# Fitting a minibinder around a strand of pamn-1

This site poses a double chemical problem: an extended strand needs hydrogen-bond partners for its polar backbone, while its oily side chains and a neighbouring aromatic surface need shelter from water. The target is the probable peptidyl-glycine alpha-amidating monooxygenase pamn-1, isoform X1, of Biomphalaria glabrata. A 67-residue minibinder meets it mainly with two strands and a helix.

Target sequence: MCKNSHPVILFAQAKNAPPTILPKDAEDEDHSGLKIYVTHKKQPYVAGVFFLASASFTIPQGHSSFPVDVGCRFSKEKSIFPFAYKPHAHGLGRDITGYQYNGSYHEIDKGHPQWPQTFYPVTNKIEVKNGDYLLGRCTYDSTSMDCPVNVGSTGNDEMCNFYIVFYTDSSVQEPYGECLGTARAEF

Starting binder: MLEIDVSFSGFKVEAEVEENEEKDEIYVYFKNKKIDSDDQFLIIFLILNEIARKFNVNILGIEMIKR

The two are predicted to dock like this:
């Protein structure tokens, strides 16, 4: 495995990294770490991540297209400008779409959670302002299941995650956030 | 020692941190061998934010490494 530079998250698209880039239980190959390139020079922008997720849902068995909605109100003073995203779910996931809502829906992007688990470029030019909503919808095909599937971290569970990588004014001290609410939009 | 509580998963990251000021590099070596791969990028971002704060630096990039 090549362990050389992956794209810089602040200024480059993340390289396709497998979900196990930090090998689980691979004792001899699991001396994992990060090499972090830094500067004390002032930068005009800082990169960050906003994490849309639901911590509470159950997918009933036998549905060809079951939706799970996530979202919250964006309350940061400075606008953010998405430039990459990562759709993440487990094996039942079929579509994850993220939106900015300001009175109308603006798609940030959509992805298939069965794609390689990495960050993809956002091509829509979106500004998320204080007071806007960040919303997401995950859809699942549970027709292969004989029982309900709950949210969880194992392969027998599901997830509804939409990571948004953005740039923002470099004065922002903590350029990250979590959106764990269930602010449902009527679709 | 670096400890970060990932609030939604309860995952705690323990790591040795080494700063090389001459090269403008900071190295983080994870002590726990089982990082939840489903949330690994969020965990990495939380680590970067904590490093930026503790060392009063801006992050330019990262590499995954082995010790």
């Amino acid at each position: 495995m090549c362990k050389n530079s992956h794209p810089v998250i602040l200024f480059a698209q993340a390289k396709n990294a497998p979900p196990t880039i930090l090998p689980k239980d691979a004792e001899d190959e699991d001396h994992s770490g990060l090499k972090i390139y830094v500067t004390h020079k002032k930068q005009p922008y800082v990169a960050g991540v906003f994490f849309l997720a639901s911590a509470s849902f159950t997918i009933p068995q036998g549905h060809s297209s079951f939706p799970v909605d996530v979202g919250c109100r964006f309350s940061k003073e400075k606008s953010i400008f998405p430039f990459a995203y990562k759709p993440h779910a487990h094996g039942l996931g079929r579509d994850i779409t993220g939106y900015q809502y300001n009175g109308s829906y603006h798609e940030i992007d959509k992805g298939h959670p069965q794609w390689p688990q990495t960050f993809y470029p956002v091509t829509n030019k979106i500004e998320v302002k204080n007071g806007d909503y960040l919303l997401g919808r995950c859809t699942y095909d549970s027709t292969s299941m004989d029982c309900p599937v709950n949210v969880g971290s194992t392969g027998n569970d599901e997830m509804c995650n939409f990571y948004i990588v953005f740039y923002t004014d470099s004065s922002v001290q903590e350029p990250y956030g979590e959106c764990l609410g269930t602010a449902r939009a009527e679709f | 020692m670096l400890e970060i509580d990932v609030s939604f998963s309860g995952f705690k990251v323990e790591a040795e941190v080494e700063e090389n000021e001459e090269k403008d590099e900071i190295y983080v070596y994870f002590k726990n061998k089982k990082i939840d791969s489903d949330d690994q990028f969020l965990i990495i971002f939380l680590i970067l934010n904590e490093i930026a704060r503790k060392f009063n630096v801006n992050i330019l990039g990262i590499e995954m490494i082995k010790r």

However plausible they look, all structures and binding effects here are computed, not measured. Binder residues are identified by position, so a name such as L34 always belongs to the target. Each round modifies the incumbent, the best design so far.

## The paired strands and their surroundings

Round 1 makes three substitutions: Y to P at position 29, which grazes S32 and G33; D to A at position 38, whose backbone hydrogen-bonds to Y163; and N to L at position 58, which bonds to the backbones of T39 and K41. Should this be considered a gain-of-binding variant?

Result: No, it is predicted to lose heavily, and no reliable complex emerges. Proline may disrupt the binder's third strand, though its effect is not isolated.

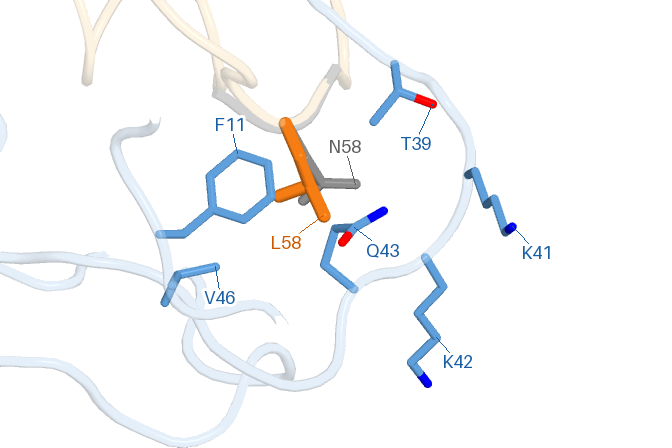
N to L at position 58, with the old side chain gray, the new one orange, and target residues including T39, K41 and Q43 blue. Each close-up shows one of several predicted models, with close polar atoms joined by dashes; the text goes by what most predictions agree on, which may be fewer bonds.

Round 2 tries R to K at position 53, salt-bridged to E174, and I to V at position 62, which rests against I36. Is this an improvement over the incumbent?

Result: Yes, a predicted improvement, and both substitutions carry forward. Lysine preserves the salt bridge, while valine meets L10 and L34 instead. The smaller side chain may let this hydrophobic cluster settle more comfortably.

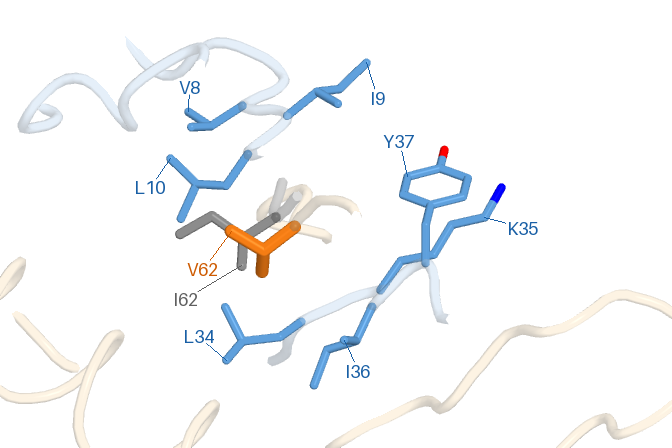
I to V at position 62, near L10, L34 and I36.

Round 3 changes F to M at position 30, L to V at position 60 and I to M at position 65. The old residues pair with the target strand, covering S32 to L34, Y37 to T39 and G33 to K35 respectively. What consequence does this have for binding?

Result: Essentially none is predicted, and the incumbent stays. Positions 30 and 65 lose backbone bonds to S32, while valine bonds to Q13 and reaches Q43, perhaps compensating.

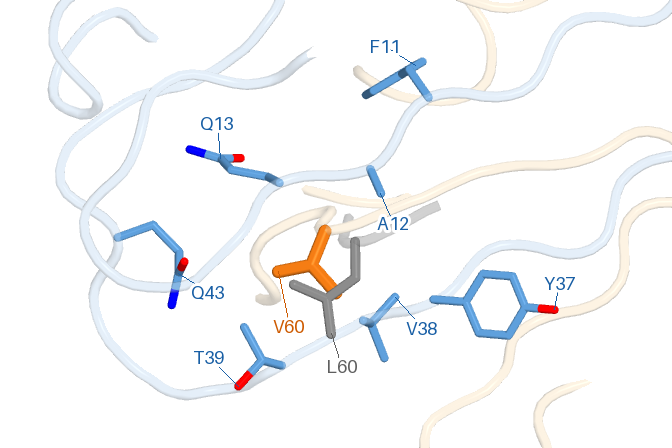
L to V at position 60, near Q13, Y37, V38 and T39.

Round 4 combines E to Y at position 25, salt-bridged to K35, with D to K at position 36, which has no lasting target contact. Does this variant gain binding?

Result: No, it is computed to be neutral and is set aside. Tyrosine lies against K35 and Y37, plausibly trading charge pairing for surface contact. The lysine finds no partner.

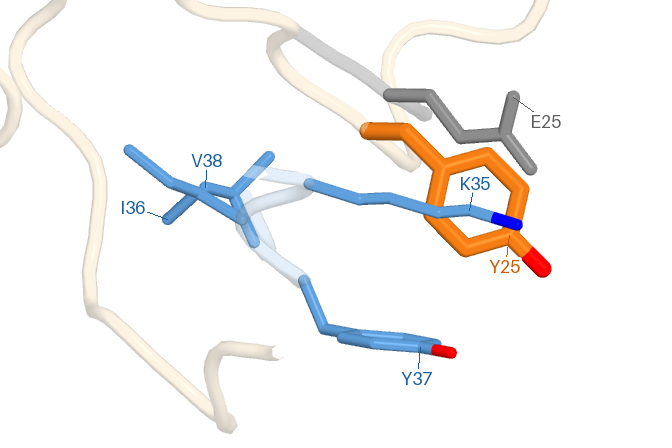
E to Y at position 25, near K35 and Y37.

Round 5 changes only N to D at position 58, where asparagine bonds to the backbones of T39 and K41 and touches Q43. Does it improve on the incumbent?

Result: Yes, predicted binding improves, and aspartate is kept. The T39 bond persists, while the other moves to the backbone of Q43. A negative charge probably suits a loop carrying K41 and K42.

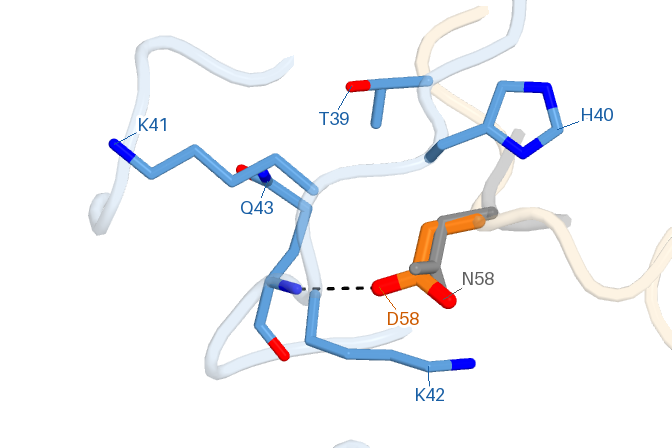
N to D at position 58, near T39, K41, K42 and Q43.

Round 6 tries F to Y at position 30, lying along S32 to L34; F to I at position 41, against L10, V49, F119 and V165; and K to R at position 66, against D28 and D30. What happens to binding?

Result: Modelled binding becomes stronger, and all three carry forward. Isoleucine contacts I9, V49, F119 and Y163, tyrosine keeps the S32 backbone bond, and arginine only brushes the target. A branched aliphatic group may fit the hydrophobic patch better, but the credit cannot be divided.

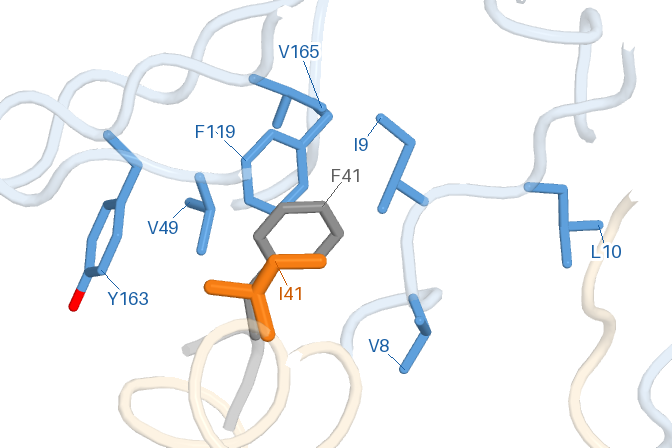
F to I at position 41, near I9, V49, F119 and Y163.

## Along L34, I36 and V38

Round 7 changes I to G at position 59, whose side chain leans on I36. Should this count as a gain of binding?

Result: No, the predicted loss is large. Glycine makes a backbone bond with T39, but the binder shifts and position 58 lets go of Q43. Removing the side chain likely leaves a cavity and loosens the strand.

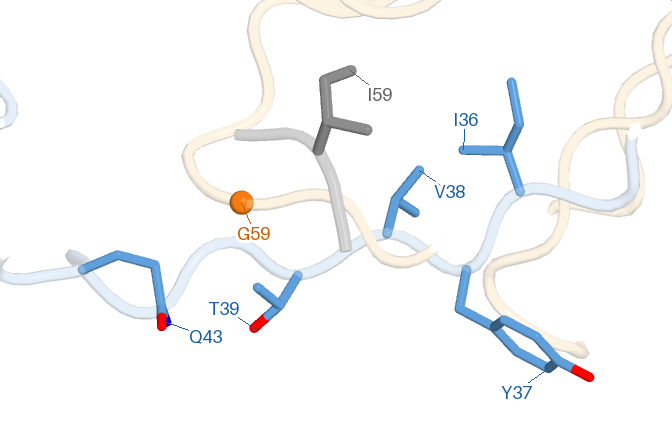
I to G at position 59, near I36, V38 and T39.

Round 8 makes four substitutions: D to N at position 24, paired with V38; D to E at position 38, bonded through its backbone to Y163; M to S at position 64, touching P7, V8 and H31; and I to V at position 65, spanning S32 to K35. Is this an improvement?

Result: No, it is predicted to be on par, so the incumbent stays. Glutamate adds a hydrogen bond to H88, serine exchanges packing for bonds to the V8 backbone, and valine loses the S32 bond. These changes may cancel.

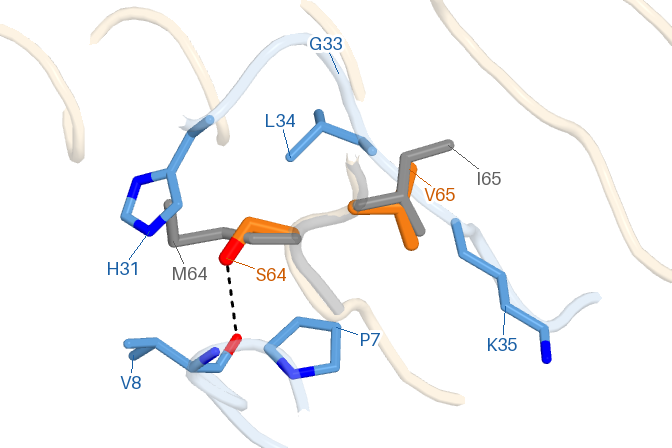
I to V at position 65 and M to S at position 64, near V8, H31, G33 and K35.

Round 9 tries D to G at position 24, which pairs with and touches V38, and G to A at position 61, paired with Y37. How does binding respond?

Result: Computed binding is about unchanged, and neither is kept. Both backbone bonds survive, perhaps explaining the tolerance. Glycine gives up packing against V38, while alanine meets A12 and Y37.

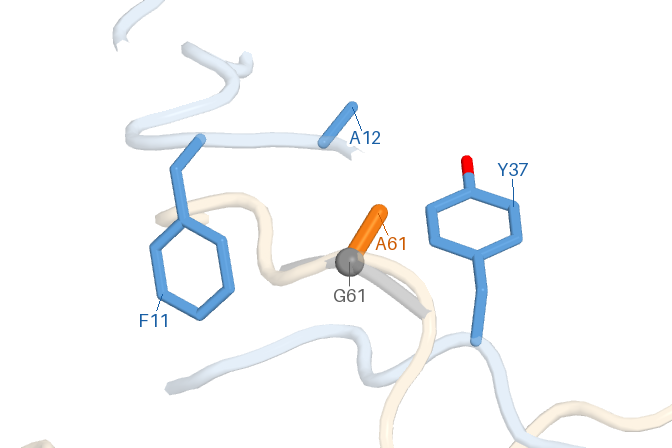
G to A at position 61, near F11, A12 and Y37.

Round 10 combines D to I at position 24, paired with V38; I to H at position 51, against I36; and R to T at position 66, which skims D30 and S32. Is this a gain-of-binding variant?

Result: No, predicted binding falls sharply, and the binder cannot be placed with confidence. Polar histidine beside oily I36 is one suspect, though the other substitutions may contribute.

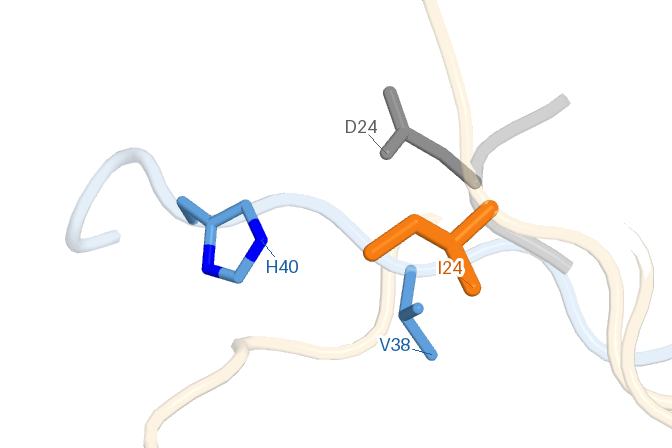
D to I at position 24, near V38 and H40.

Round 11 changes D to E at position 24 and V to G at position 28, paired with V38 and L34 respectively. It adds F to L at position 55, which grazes H40, and I to T at position 65, spanning S32 to K35. Does it improve on the incumbent?

Result: No, it is a long step backward in the prediction, with no dependable bound arrangement. Glycine and threonine remove hydrophobic bulk from both pairing strands, which may destabilize them.

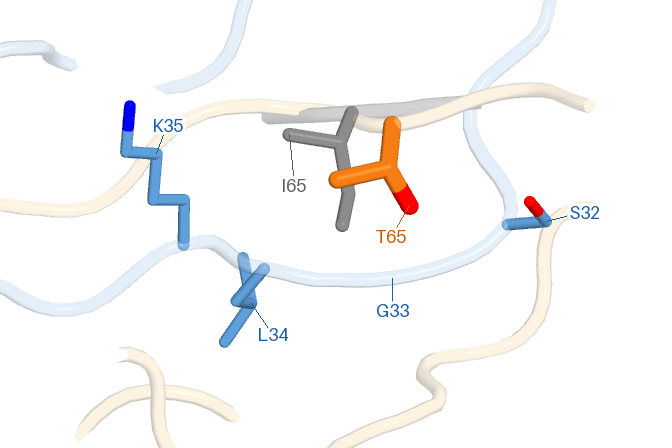
I to T at position 65, near G33, L34 and K35, with the variant laid onto the earlier design's pose.

Round 12 changes only V to W at position 28, which meets L34 through a backbone bond. What is the consequence for binding?

Result: Predicted binding becomes much weaker. Tryptophan keeps the bond and presses against L34, but the binder moves, losing contacts with H31 and S32. The ring is probably too bulky for this space.

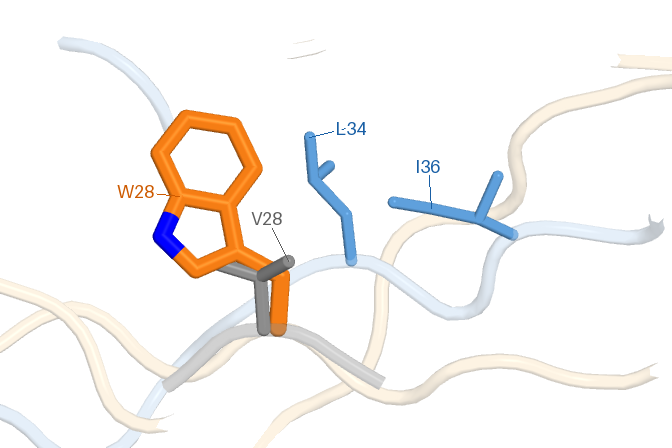
V to W at position 28, near L34 and I36, with the old binder laid onto the new pose.

## The helix face, its loop and the adjoining strands

Round 13 tries F to Y at position 8, against E178; D to Q at position 38, whose backbone bonds to Y163; L to M at position 42, against F51; and I to V at position 51, against I36. Does this variant gain binding?

Result: Yes, it is predicted to gain, and it becomes the incumbent. Tyrosine hydrogen-bonds to E178, and glutamine to H88, N161 and Y163. Methionine adds V49, and valine retains I36. The new bonds may outweigh a salt bridge lost between position 53 and E174, although no substitution is tested alone.

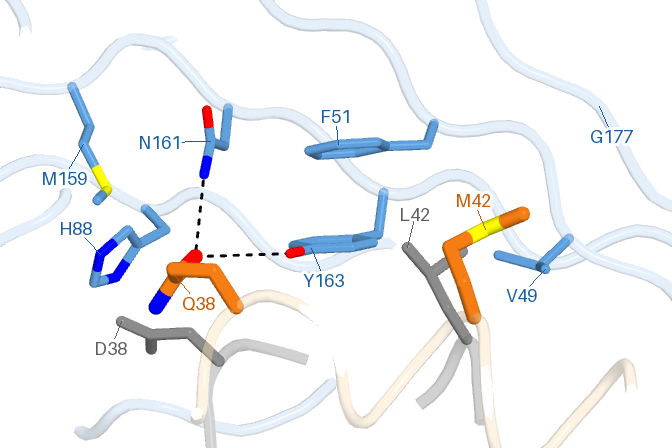
D to Q at position 38 and L to M at position 42, near V49, F51, H88, N161 and Y163.

Round 14 changes V to E at position 28, the backbone partner of L34. Is this an improvement over the incumbent?

Result: No, it is a major predicted setback. Glutamate holds no stable target contact, and the displaced binder loses bonds to V38 and E178. Burying a charge among hydrophobic residues is probably too costly.

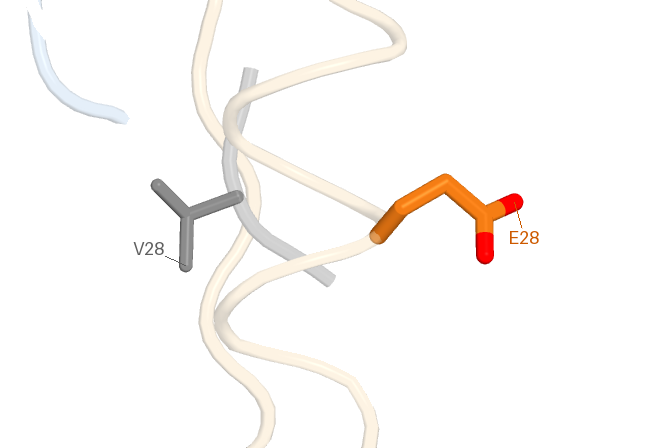
V to E at position 28, with the old binder laid onto the new pose and no target residue close enough to draw.

Round 15 combines F to V at position 45, seated on I9 and A47 to V49; L to F at position 60, paired with Q13 and Y37 and touching Q43; and R to V at position 66, which brushes D30 to S32. What happens to binding?

Result: It is computed to become far weaker. Position 45 keeps V49 and reaches Y176 but abandons I9, A47 and G48, while position 60 loses Q13 and Q43. Valine may underfill one site while phenylalanine crowds the other.

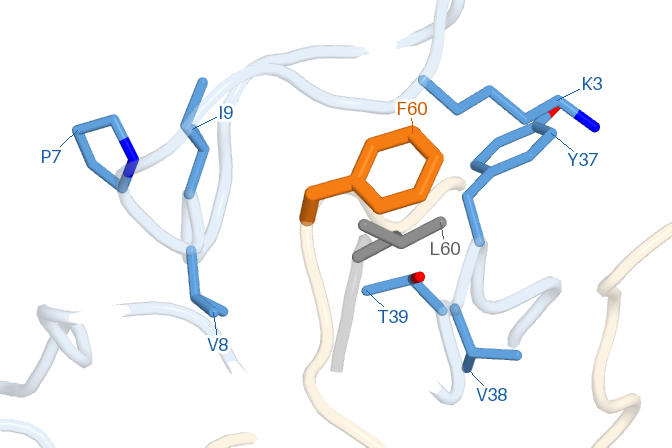
L to F at position 60, near Y37, V38 and T39.

Round 16 tries F to W at position 45 and L to A at position 60, starting from those same contacts around V49 and Y37. Should this count as a gain of binding?

Result: No, a large loss is predicted. Tryptophan reaches V165 but loses I9, and alanine gives up Q13, T39 and Q43. Position 38 also loses a bond to Y163. Either size mismatch could be responsible.

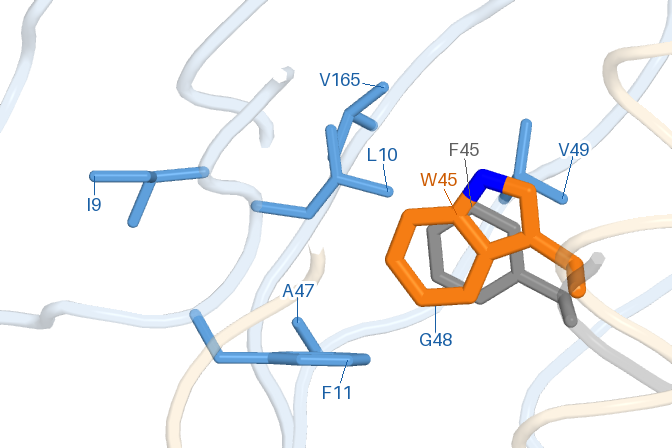
F to W at position 45, near I9, A47, V49 and V165.

Round 17 changes Y to Q at position 30, covering H31 to G33; S to I at position 37, touching H6; and I to N at position 65, spanning S32 to K35. Does it improve on the incumbent?

Result: No, it is a predicted step backward. Isoleucine finds G33 and L34, but glutamine and asparagine retain only backbone bonds. These polar side chains probably cover the target strand less well.

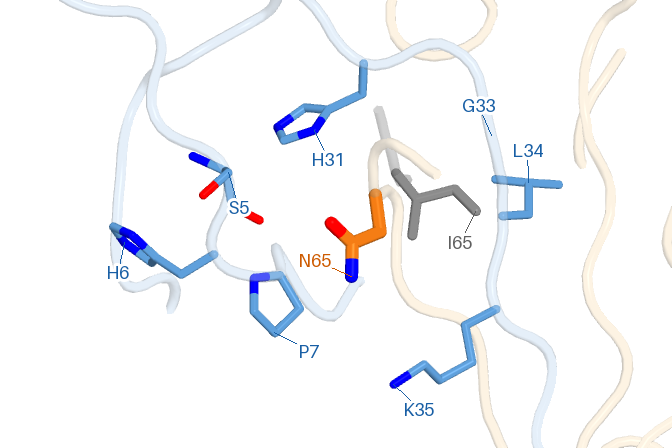
I to N at position 65, near G33, L34 and K35.

Round 18 tries V to A at position 28, paired with L34; S to I at position 37, touching H6; I to P at position 41, against I9, F119 and Y163; and D to N at position 58, engaging T39, K42 and Q43. What consequence follows for binding?

Result: Modelled binding becomes weaker. Alanine keeps its backbone bond, isoleucine finds no steady partner, and proline loses I9. Asparagine returns to the K41 backbone, reversing round 5, which likely explains part of the decline.

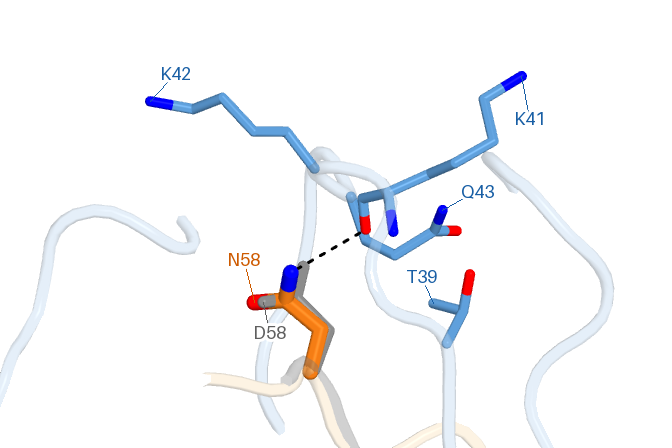
D to N at position 58, near T39, K41, K42 and Q43.

## The whole interface

The best design is the one from round 13, which also carries the substitutions of rounds 2, 5 and 6. Its predicted binding is far better than the starting binder's.

Final binder: MLEIDVSYSGFKVEAEVEENEEKDEIYVYYKNKKIDSQDQIMIIFLILNEVAKKFNVDILGVEMIRR

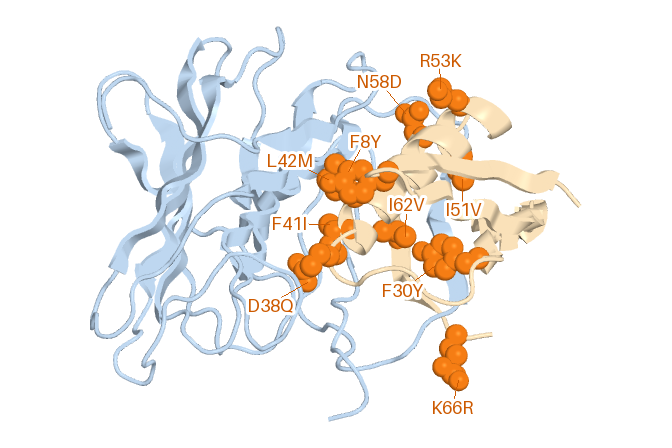
The final complex, with the target pale blue, the binder pale orange and side chains that differ from the start as orange spheres.

The predictions favor a binder that pairs with both edges of the target strand from S32 to T39, using positions 24 to 30 and 58 to 65. They prefer compact, hydrophobic valine at 28, isoleucine at 59 and aspartate at 58, the choices supported by single substitutions.

Combined substitutions suggest an aromatic ring at 30, aliphatic side chains at 41, 51, 60, 62 and 65, and phenylalanine at 45. Around this hydrophobic centre, they favor hydrogen-bonding groups: glutamine at 38 for H88, N161 and Y163, and tyrosine at 8 for E178.

The clearest things to avoid are a bulky ring or negative charge at 28 and glycine at 59. With less certainty, the predictions also discourage proline in the pairing strand or helix, resizing the side chain at 45, and polar residues at 51 or 65.